# Designing an antibody against a PaaI family thioesterase

The binder covers a surface of strands and adjoining loops on a PaaI family thioesterase from Vibrio aestuarianus. It is an antibody Fv with a heavy chain (HC) and a light chain (LC), each numbered sequentially. All structures and binding changes here come from prediction, not from laboratory measurement.

Target: MTAQIVATEKMQGYRGVMQGGLISTLHDSAMTHCLFAKDIHAMTAELTVRYLSPVPLYQSLTVETTLIKQKRTIYYLDSSIFCGEQCLSTATAKFMCQGNNEYFKK

Starting design: VH: QVQLVQSGAEVKKPGSSVKVSCKASGGNPSVYLLSWVRQAPGQGLEWMGRILSRTGITNYAQKFQGRVTITADKSTSTAYMELSSLRSEDTAVYYCARREYKPRGDEKDRLYWGQGTLVTVSS VL: DIQMTQSPSSVSASVGDRVTITCRASQGISGGLAWYQQTPGKAPKLLIYAASKLESGVPSRFSGSGSGTDFTLTISSLQPEDFATYYCQQHGGQPSTFGPGTKVDIK

Predicted complex (target, then binder):
Amino acid sequence: MTAQIVATEKMQGYRGVMQGGLISTLHDSAMTHCLFAKDIHAMTAELTVRYLSPVPLYQSLTVETTLIKQKRTIYYLDSSIFCGEQCLSTATAKFMCQGNNEYFKK
Amino acid sequence: QVQLVQSGAEVKKPGSSVKVSCKASGGNPSVYLLSWVRQAPGQGLEWMGRILSRTGITNYAQKFQGRVTITADKSTSTAYMELSSLRSEDTAVYYCARREYKPRGDEKDRLYWGQGTLVTVSS
Amino acid sequence: DIQMTQSPSSVSASVGDRVTITCRASQGISGGLAWYQQTPGKAPKLLIYAASKLESGVPSRFSGSGSGTDFTLTISSLQPEDFATYYCQQHGGQPSTFGPGTKVDIK
């Protein structure tokens, strides 16, 4: 799954660049949407973010997310943020399935 | 280290298609994109398009939209660029270029180039 | 598409000279700019990425500066191996585009 966004001044941290917390939120939101598009209801259990280069404001950004694998109730996802051809940030995550009916299902 | 090896030179007739391959060996990249760039004899560099490593999503320069198809085969670590409806103006050296990014923050970005593939379009 | 221009189109210079090449984007690209060196018959070689960061193994006589729309490559003291064509490439917007090149010739 990919998404295009334009960073604005409301996302600003240090002069002219996107705040690190917002970068983390962008990764997490994109990964959550990736799972939702697959009808998977899971919540973030672990998120690791790498800040490779400053994320500029007022530029189109591409967020690429991928479901890497599933082991039982754990979903493993990756996410990358690009500006043009340059990768600015990456993230890895574990999402835990929100079991609701497994108790009575089998 | 990654090495990019491209397929050999080709001679094509106008109206036909060409498919150039770019095989990567070595290295263990986590995230990369691969671009195709061409250079006509005596001319500058011209960006054609790129493919993202994990999703296979492409972006093409408007000039080539509708004529170029970039694909990748993860099992063979090989990318392809196919250009259709060839014209004499498509005579050029075609390069693949791979930008690798690591999820670890203390490794530098790496850019690798293939050796180039001459495609000659003549009747 | 973002158009890139370069100035000058060519320059004749002597070993030891300071050479400055400029690149201008038709709209803002922040720091998403790279500089390449190319000798005839060879693939381009990356010199500078992110407008100002020196690629590993590139001599320190090469430097890059600029932001937004205006960017500069500087060779502080030209060496015999530096006679080549230099290209800028923007990768801050989609699609990526190259400048037309600047040829640096021996005087």

At the start, HC Leu33, Ser35, Trp47, Arg99 and Tyr101 join LC His91 around Glu85, in a target loop. Each design is compared with the working design, the best so far.

## Design 1

HC Arg99 forms a salt bridge with target Glu85, and LC Ser30 grazes target Pro56. What follows from changing HC arginine 99 to phenylalanine and LC serine 30 to glycine?

Result: Predicted binding is weaker, so neither is kept. The complex cannot be modelled reliably; the lost positive charge is a plausible cause, though not isolated.

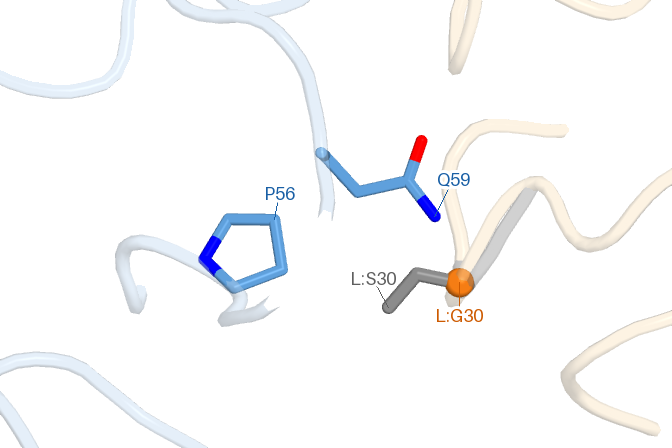
LC serine 30 to glycine on the earlier pose, with the old side chain gray, the new residue orange, and target Pro56 and Gln59 blue. In every panel, a dashed line is a polar contact in that particular model; a bond that most other predictions lack is treated as absent in the text.

## Design 2

HC Thr55 rests against target Thr2 and hydrogen bonds to Glu64, while HC Gly105 just reaches target Arg50. How do HC threonine 55 to tyrosine and glycine 105 to glutamate fare?

Result: The pair scores below the working design and is dropped. Its placement is uncertain, but tyrosine may be too bulky here.

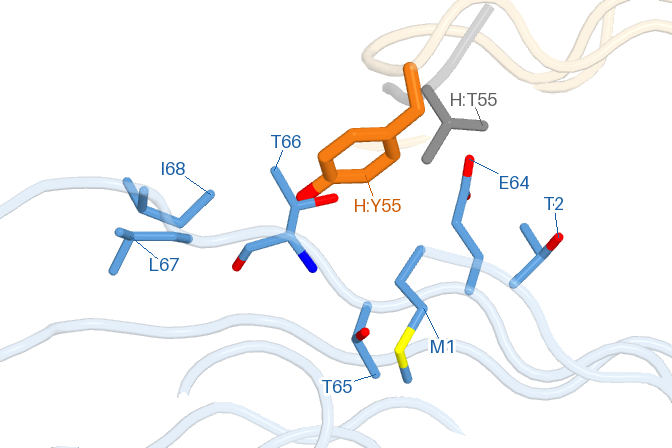
HC threonine 55 to tyrosine on the earlier pose, near target Thr2 and Glu64.

## Design 3

HC Leu52 lies against target Glu64 and Phe82. What does HC leucine 52 to aspartate do?

Result: It is computed to be unfavorable and is set aside. No dependable pose emerges; in this setting, repulsion from target Glu64 may go uncompensated.

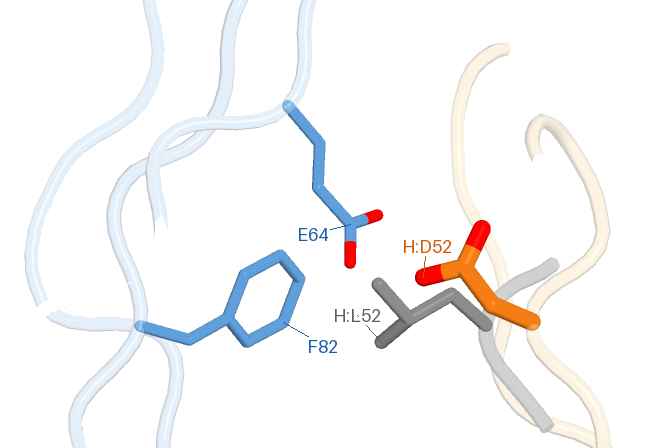
HC leucine 52 to aspartate, beside target Glu64 and Phe82.

## Design 4

HC Arg99 pairs with target Glu85, and the HC Pro103 backbone hydrogen bonds to target Arg50. What about HC arginine 99 to leucine with proline 103 to aspartate?

Result: Predicted affinity is lower, and the working design stands. The new contacts are unresolved, though leucine cannot replace the salt bridge.

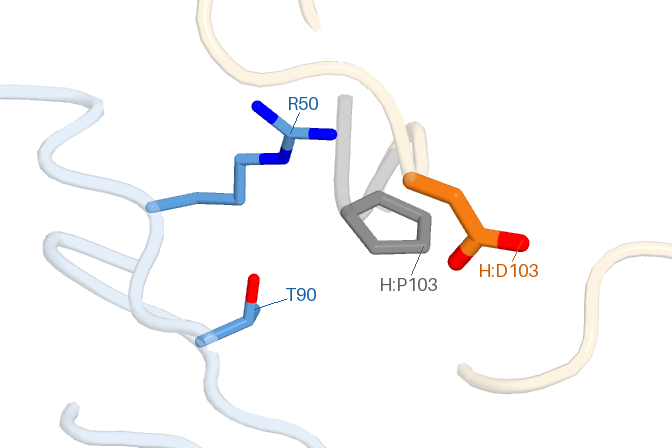
HC proline 103 to aspartate on the earlier pose, near target Arg50 and Thr90.

## Design 5

LC Gly32 brushes target Gln86. How does LC glycine 32 to asparagine fare?

Result: It is expected to hurt and is discarded. With no trustworthy pose, the contacts offer no explanation.

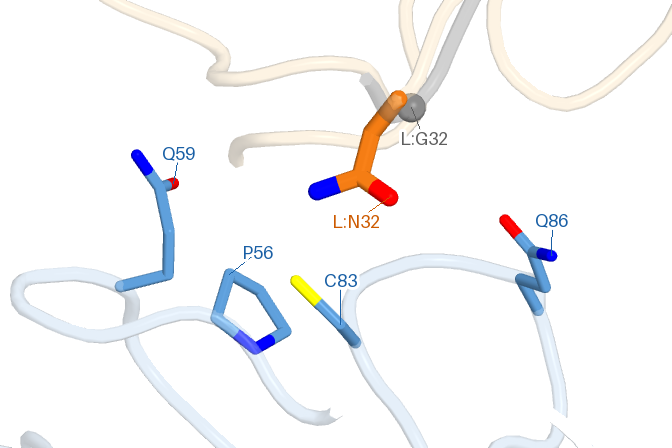
LC glycine 32 to asparagine on the earlier pose, near target Cys83 and Gln86.

## Design 6

HC Arg50 lightly contacts target Glu85, as LC Gly93 does target Gly84. What comes of HC arginine 50 to lysine with LC glycine 93 to asparagine?

Result: This scores below the working design, which stays. The binder's position is unclear, and either substitution could be responsible.

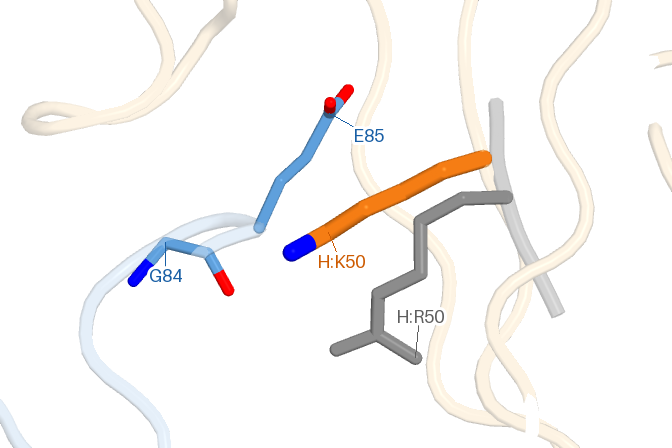
HC arginine 50 to lysine, near target Gly84 and Glu85.

## Design 7

HC Tyr101 hydrogen bonds to the target Glu85 backbone and leans on Cys87. What does HC tyrosine 101 to serine do?

Result: Predicted binding is weaker, so tyrosine stays. The pose is uncertain, but serine is probably too short to supply the ring's packing.

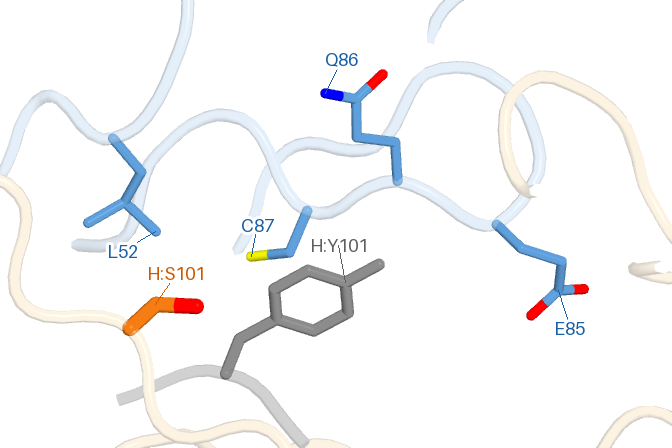
HC tyrosine 101 to serine, near target Glu85 and Cys87.

## Design 8

HC Thr55 contacts target Thr2 and Glu64. How does HC threonine 55 to tyrosine fare alone?

Result: It is expected to hurt by itself and is dropped. No reliable pose shows why, but the site may need a small polar side chain.

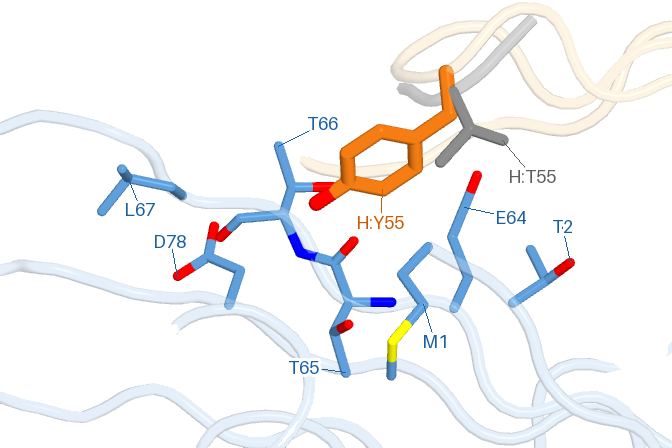
HC threonine 55 to tyrosine on the earlier pose, near target Thr2, Glu64 and Asp78.

## Design 9

HC Leu52 sits against target Glu64 and Phe82. What about HC leucine 52 to tryptophan?

Result: Predicted affinity is lower, and leucine remains. The geometry is unresolved, though the large ring may crowd the target's strands.

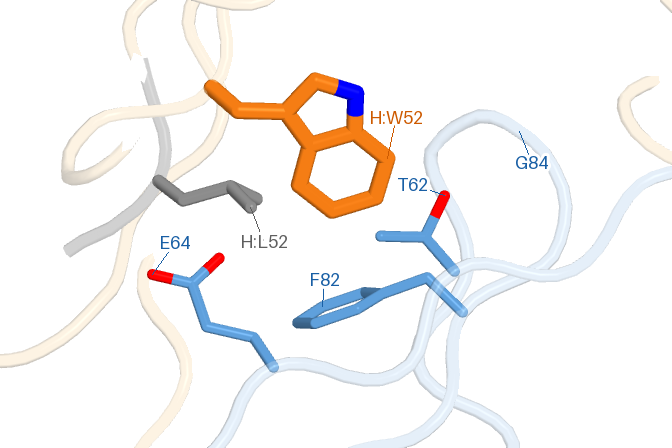
HC leucine 52 to tryptophan, near target Glu64 and Phe82.

## Design 10

HC Arg99 bridges to target Glu85, and LC Gly93 skims target Gly84. What follows from HC arginine 99 to leucine with LC glycine 93 to glutamine?

Result: The pair is computed to be unfavorable and is discarded, with no settled pose. Every design replacing HC Arg99 loses, suggesting that its charge matters, although each carries a second substitution.

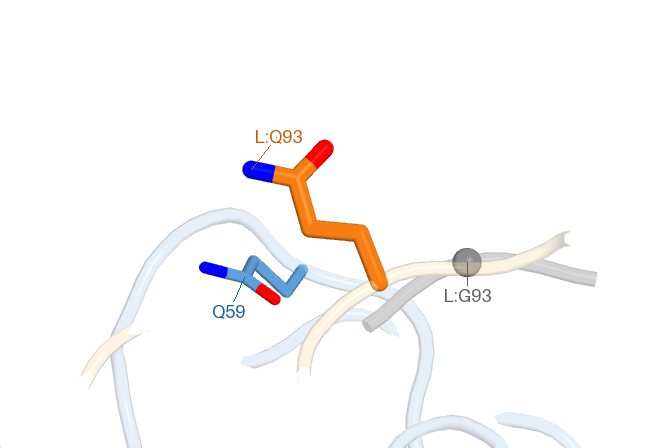
LC glycine 93 to glutamine, with target Gln59.

## Design 11

LC Gln89 has marginal contact with target Glu85, and LC Gly92 with target Cys83 and Gly84. How do LC glutamine 89 to threonine and glycine 92 to leucine fare?

Result: Predicted binding is essentially unchanged, and neither is kept. LC Thr89 makes no lasting contact, while Leu92 packs against target Cys83 and Gln86 and forms a backbone hydrogen bond with Gly84. LC His91 and Ser96 gain hydrogen bonds to target Glu85, so added contacts need not improve a design.

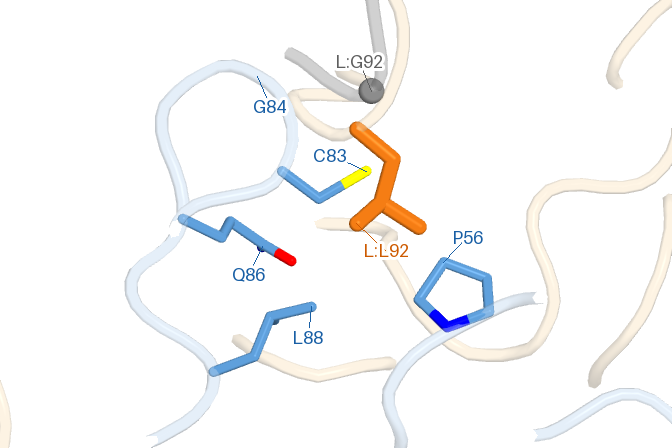
LC glycine 92 to leucine, near target Cys83, Gly84 and Gln86.

## Design 12

HC Tyr101 engages target Cys87 and the Glu85 backbone. What does HC tyrosine 101 to arginine do?

Result: It scores below the working design and is dropped. Its contacts are uncertain, but with serine also losing, the aromatic ring seems to matter more than length.

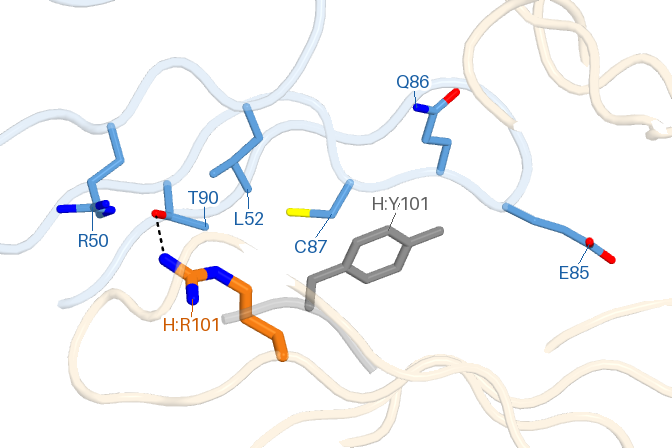
HC tyrosine 101 to arginine, near target Arg50, Glu85 and Cys87.

## Design 13

HC Arg54 forms a salt bridge with target Asp78, and the HC Pro103 backbone bonds to target Arg50. What comes of HC arginine 54 to histidine with proline 103 to aspartate?

Result: Predicted binding is far stronger, and this becomes the working design. HC His54 packs against target Asp78 and Thr90 and hydrogen bonds to the Ser79 and Ala91 backbones. HC Asp103 forms a salt bridge with target Arg50. The pose shifts, moving HC Leu33 from target Glu85 to Phe82. A closer fit and the new charge pair may both contribute.

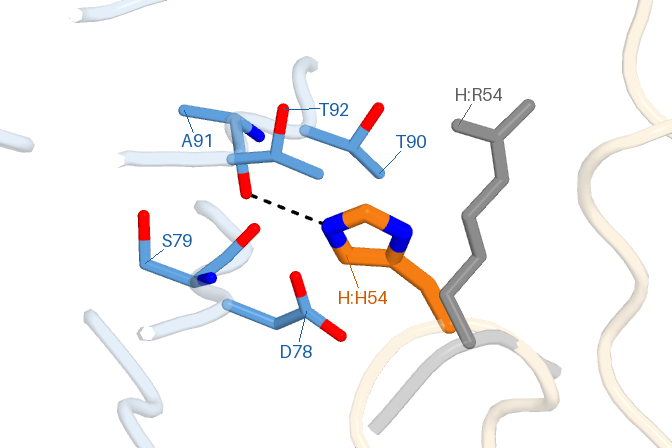
HC arginine 54 to histidine, with the old binder laid onto the new pose, near target Asp78, Ser79, Thr90 and Ala91.

## Design 14

HC Ile57 now lies along target Glu64, Thr65 and Thr66. What about HC isoleucine 57 to leucine?

Result: Predicted affinity is far lower, so isoleucine stays. No pose is dependable, but because the residues are isomers, the fit probably depends on where the side chain branches.

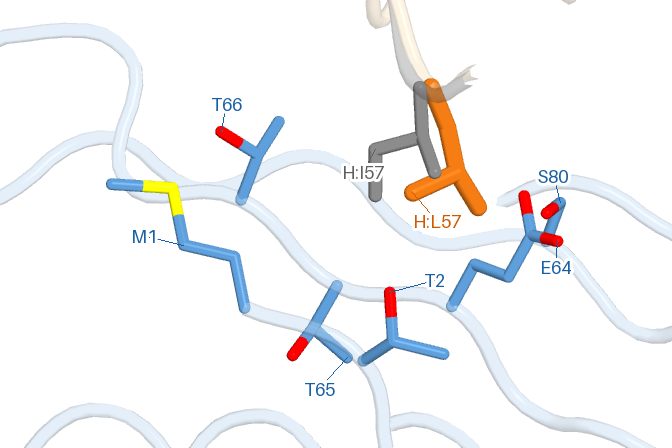
HC isoleucine 57 to leucine on the earlier pose, near target Glu64, Thr65 and Thr66.

## Design 15

LC Gly32 now has no consistent target contact. How does LC glycine 32 to tyrosine fare?

Result: It is expected to help and joins the working design. The ring packs against target Cys83 and Gln86, and LC His91 gains packing and a hydrogen bond with that glutamine. Tyrosine likely fills an open space; asparagine was tried before the pose shifted, so the two are not directly comparable.

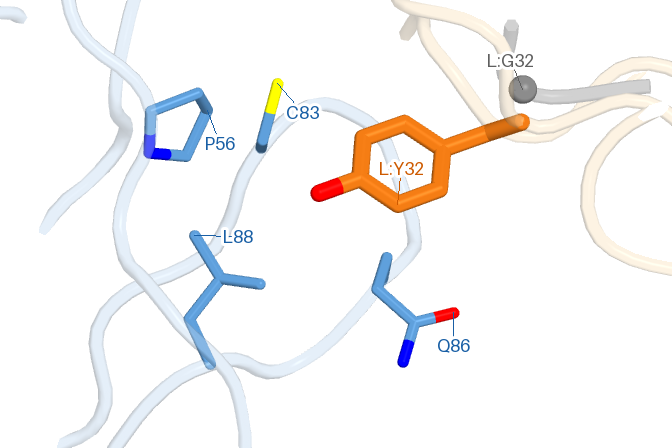
LC glycine 32 to tyrosine, near target Cys83 and Gln86.

## Design 16

HC His54 contacts target Asp78, Ser79, Thr90 and Ala91, while LC Gly92 grazes target Cys83 and Gly84. What follows from HC histidine 54 to arginine with LC glycine 92 to serine?

Result: The pair scores far below the working design and is discarded. HC Arg54 regains its salt bridge to target Asp78 but lacks the Ser79 backbone bond, and neighboring HC residues lose packing. LC Ser92 adds a backbone bond to target Gly84. Together with Design 13, this suggests that histidine fits better, although neither design isolates it.

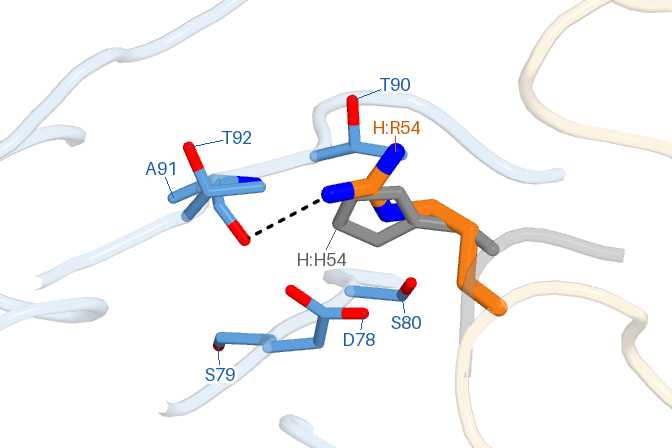
HC histidine 54 to arginine, near target Asp78, Ser79, Thr90 and Ala91.

## Design 17

HC Leu52 now rests on target Phe82 and Cys87, and LC His91 bonds to target Gln86 and the Glu85 backbone. What comes of HC leucine 52 to aspartate with LC histidine 91 to tyrosine?

Result: The pair is computed to be favorable and is kept. HC Asp52 hydrogen bonds to target Ser80 and still touches Phe82, despite the like charge of nearby Glu64. LC Tyr91 keeps the backbone bond and packing but loses the hydrogen bond to target Gln86. Aspartate lost in Design 3, so either the shifted pose accommodates it or the tyrosine outweighs its cost.

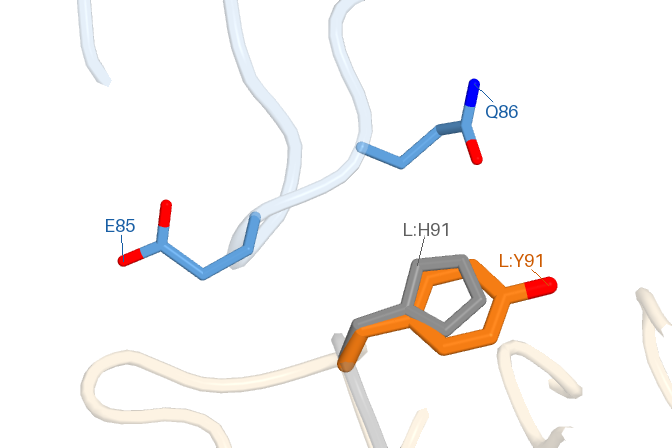
LC histidine 91 to tyrosine, beside target Glu85 and Gln86.

## What this target wants

Design 17 is the best overall, with predicted binding far stronger than at the start. It carries HC Asp52, His54 and Asp103, and LC Tyr32 and Tyr91.

Final design: VH: QVQLVQSGAEVKKPGSSVKVSCKASGGNPSVYLLSWVRQAPGQGLEWMGRIDSHTGITNYAQKFQGRVTITADKSTSTAYMELSSLRSEDTAVYYCARREYKDRGDEKDRLYWGQGTLVTVSS VL: DIQMTQSPSSVSASVGDRVTITCRASQGISGYLAWYQQTPGKAPKLLIYAASKLESGVPSRFSGSGSGTDFTLTISSLQPEDFATYYCQQYGGQPSTFGPGTKVDIK

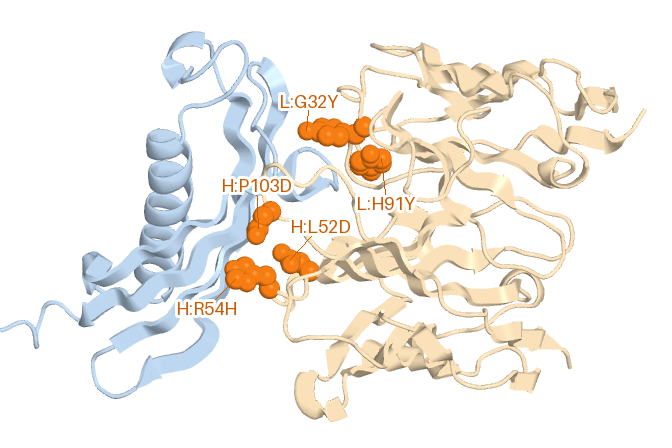
The final complex, with the target pale blue, the binder pale orange, and side chains that differ from the start as orange spheres.

Along the target's strands, the predictions favor close fit: HC His54 bonding to the target backbone, a small polar HC Thr55 at target Glu64, and the branching of HC Ile57. The favored design also pairs HC Asp103 with target Arg50, and HC Arg50 with target Glu64 and Glu85.

Around target Cys83 to Cys87, they favor aromatic packing from tyrosines at HC 101 and LC 32. LC Tyr91 and HC Asp52 are supported only as a pair.

The predictions argue against bulky rings at HC 52 or 55, leucine at HC 57, and replacing HC Tyr101 or, less certainly, HC Arg99. Most of these warnings come from the starting pose, and a position's preferences may change when the binder shifts.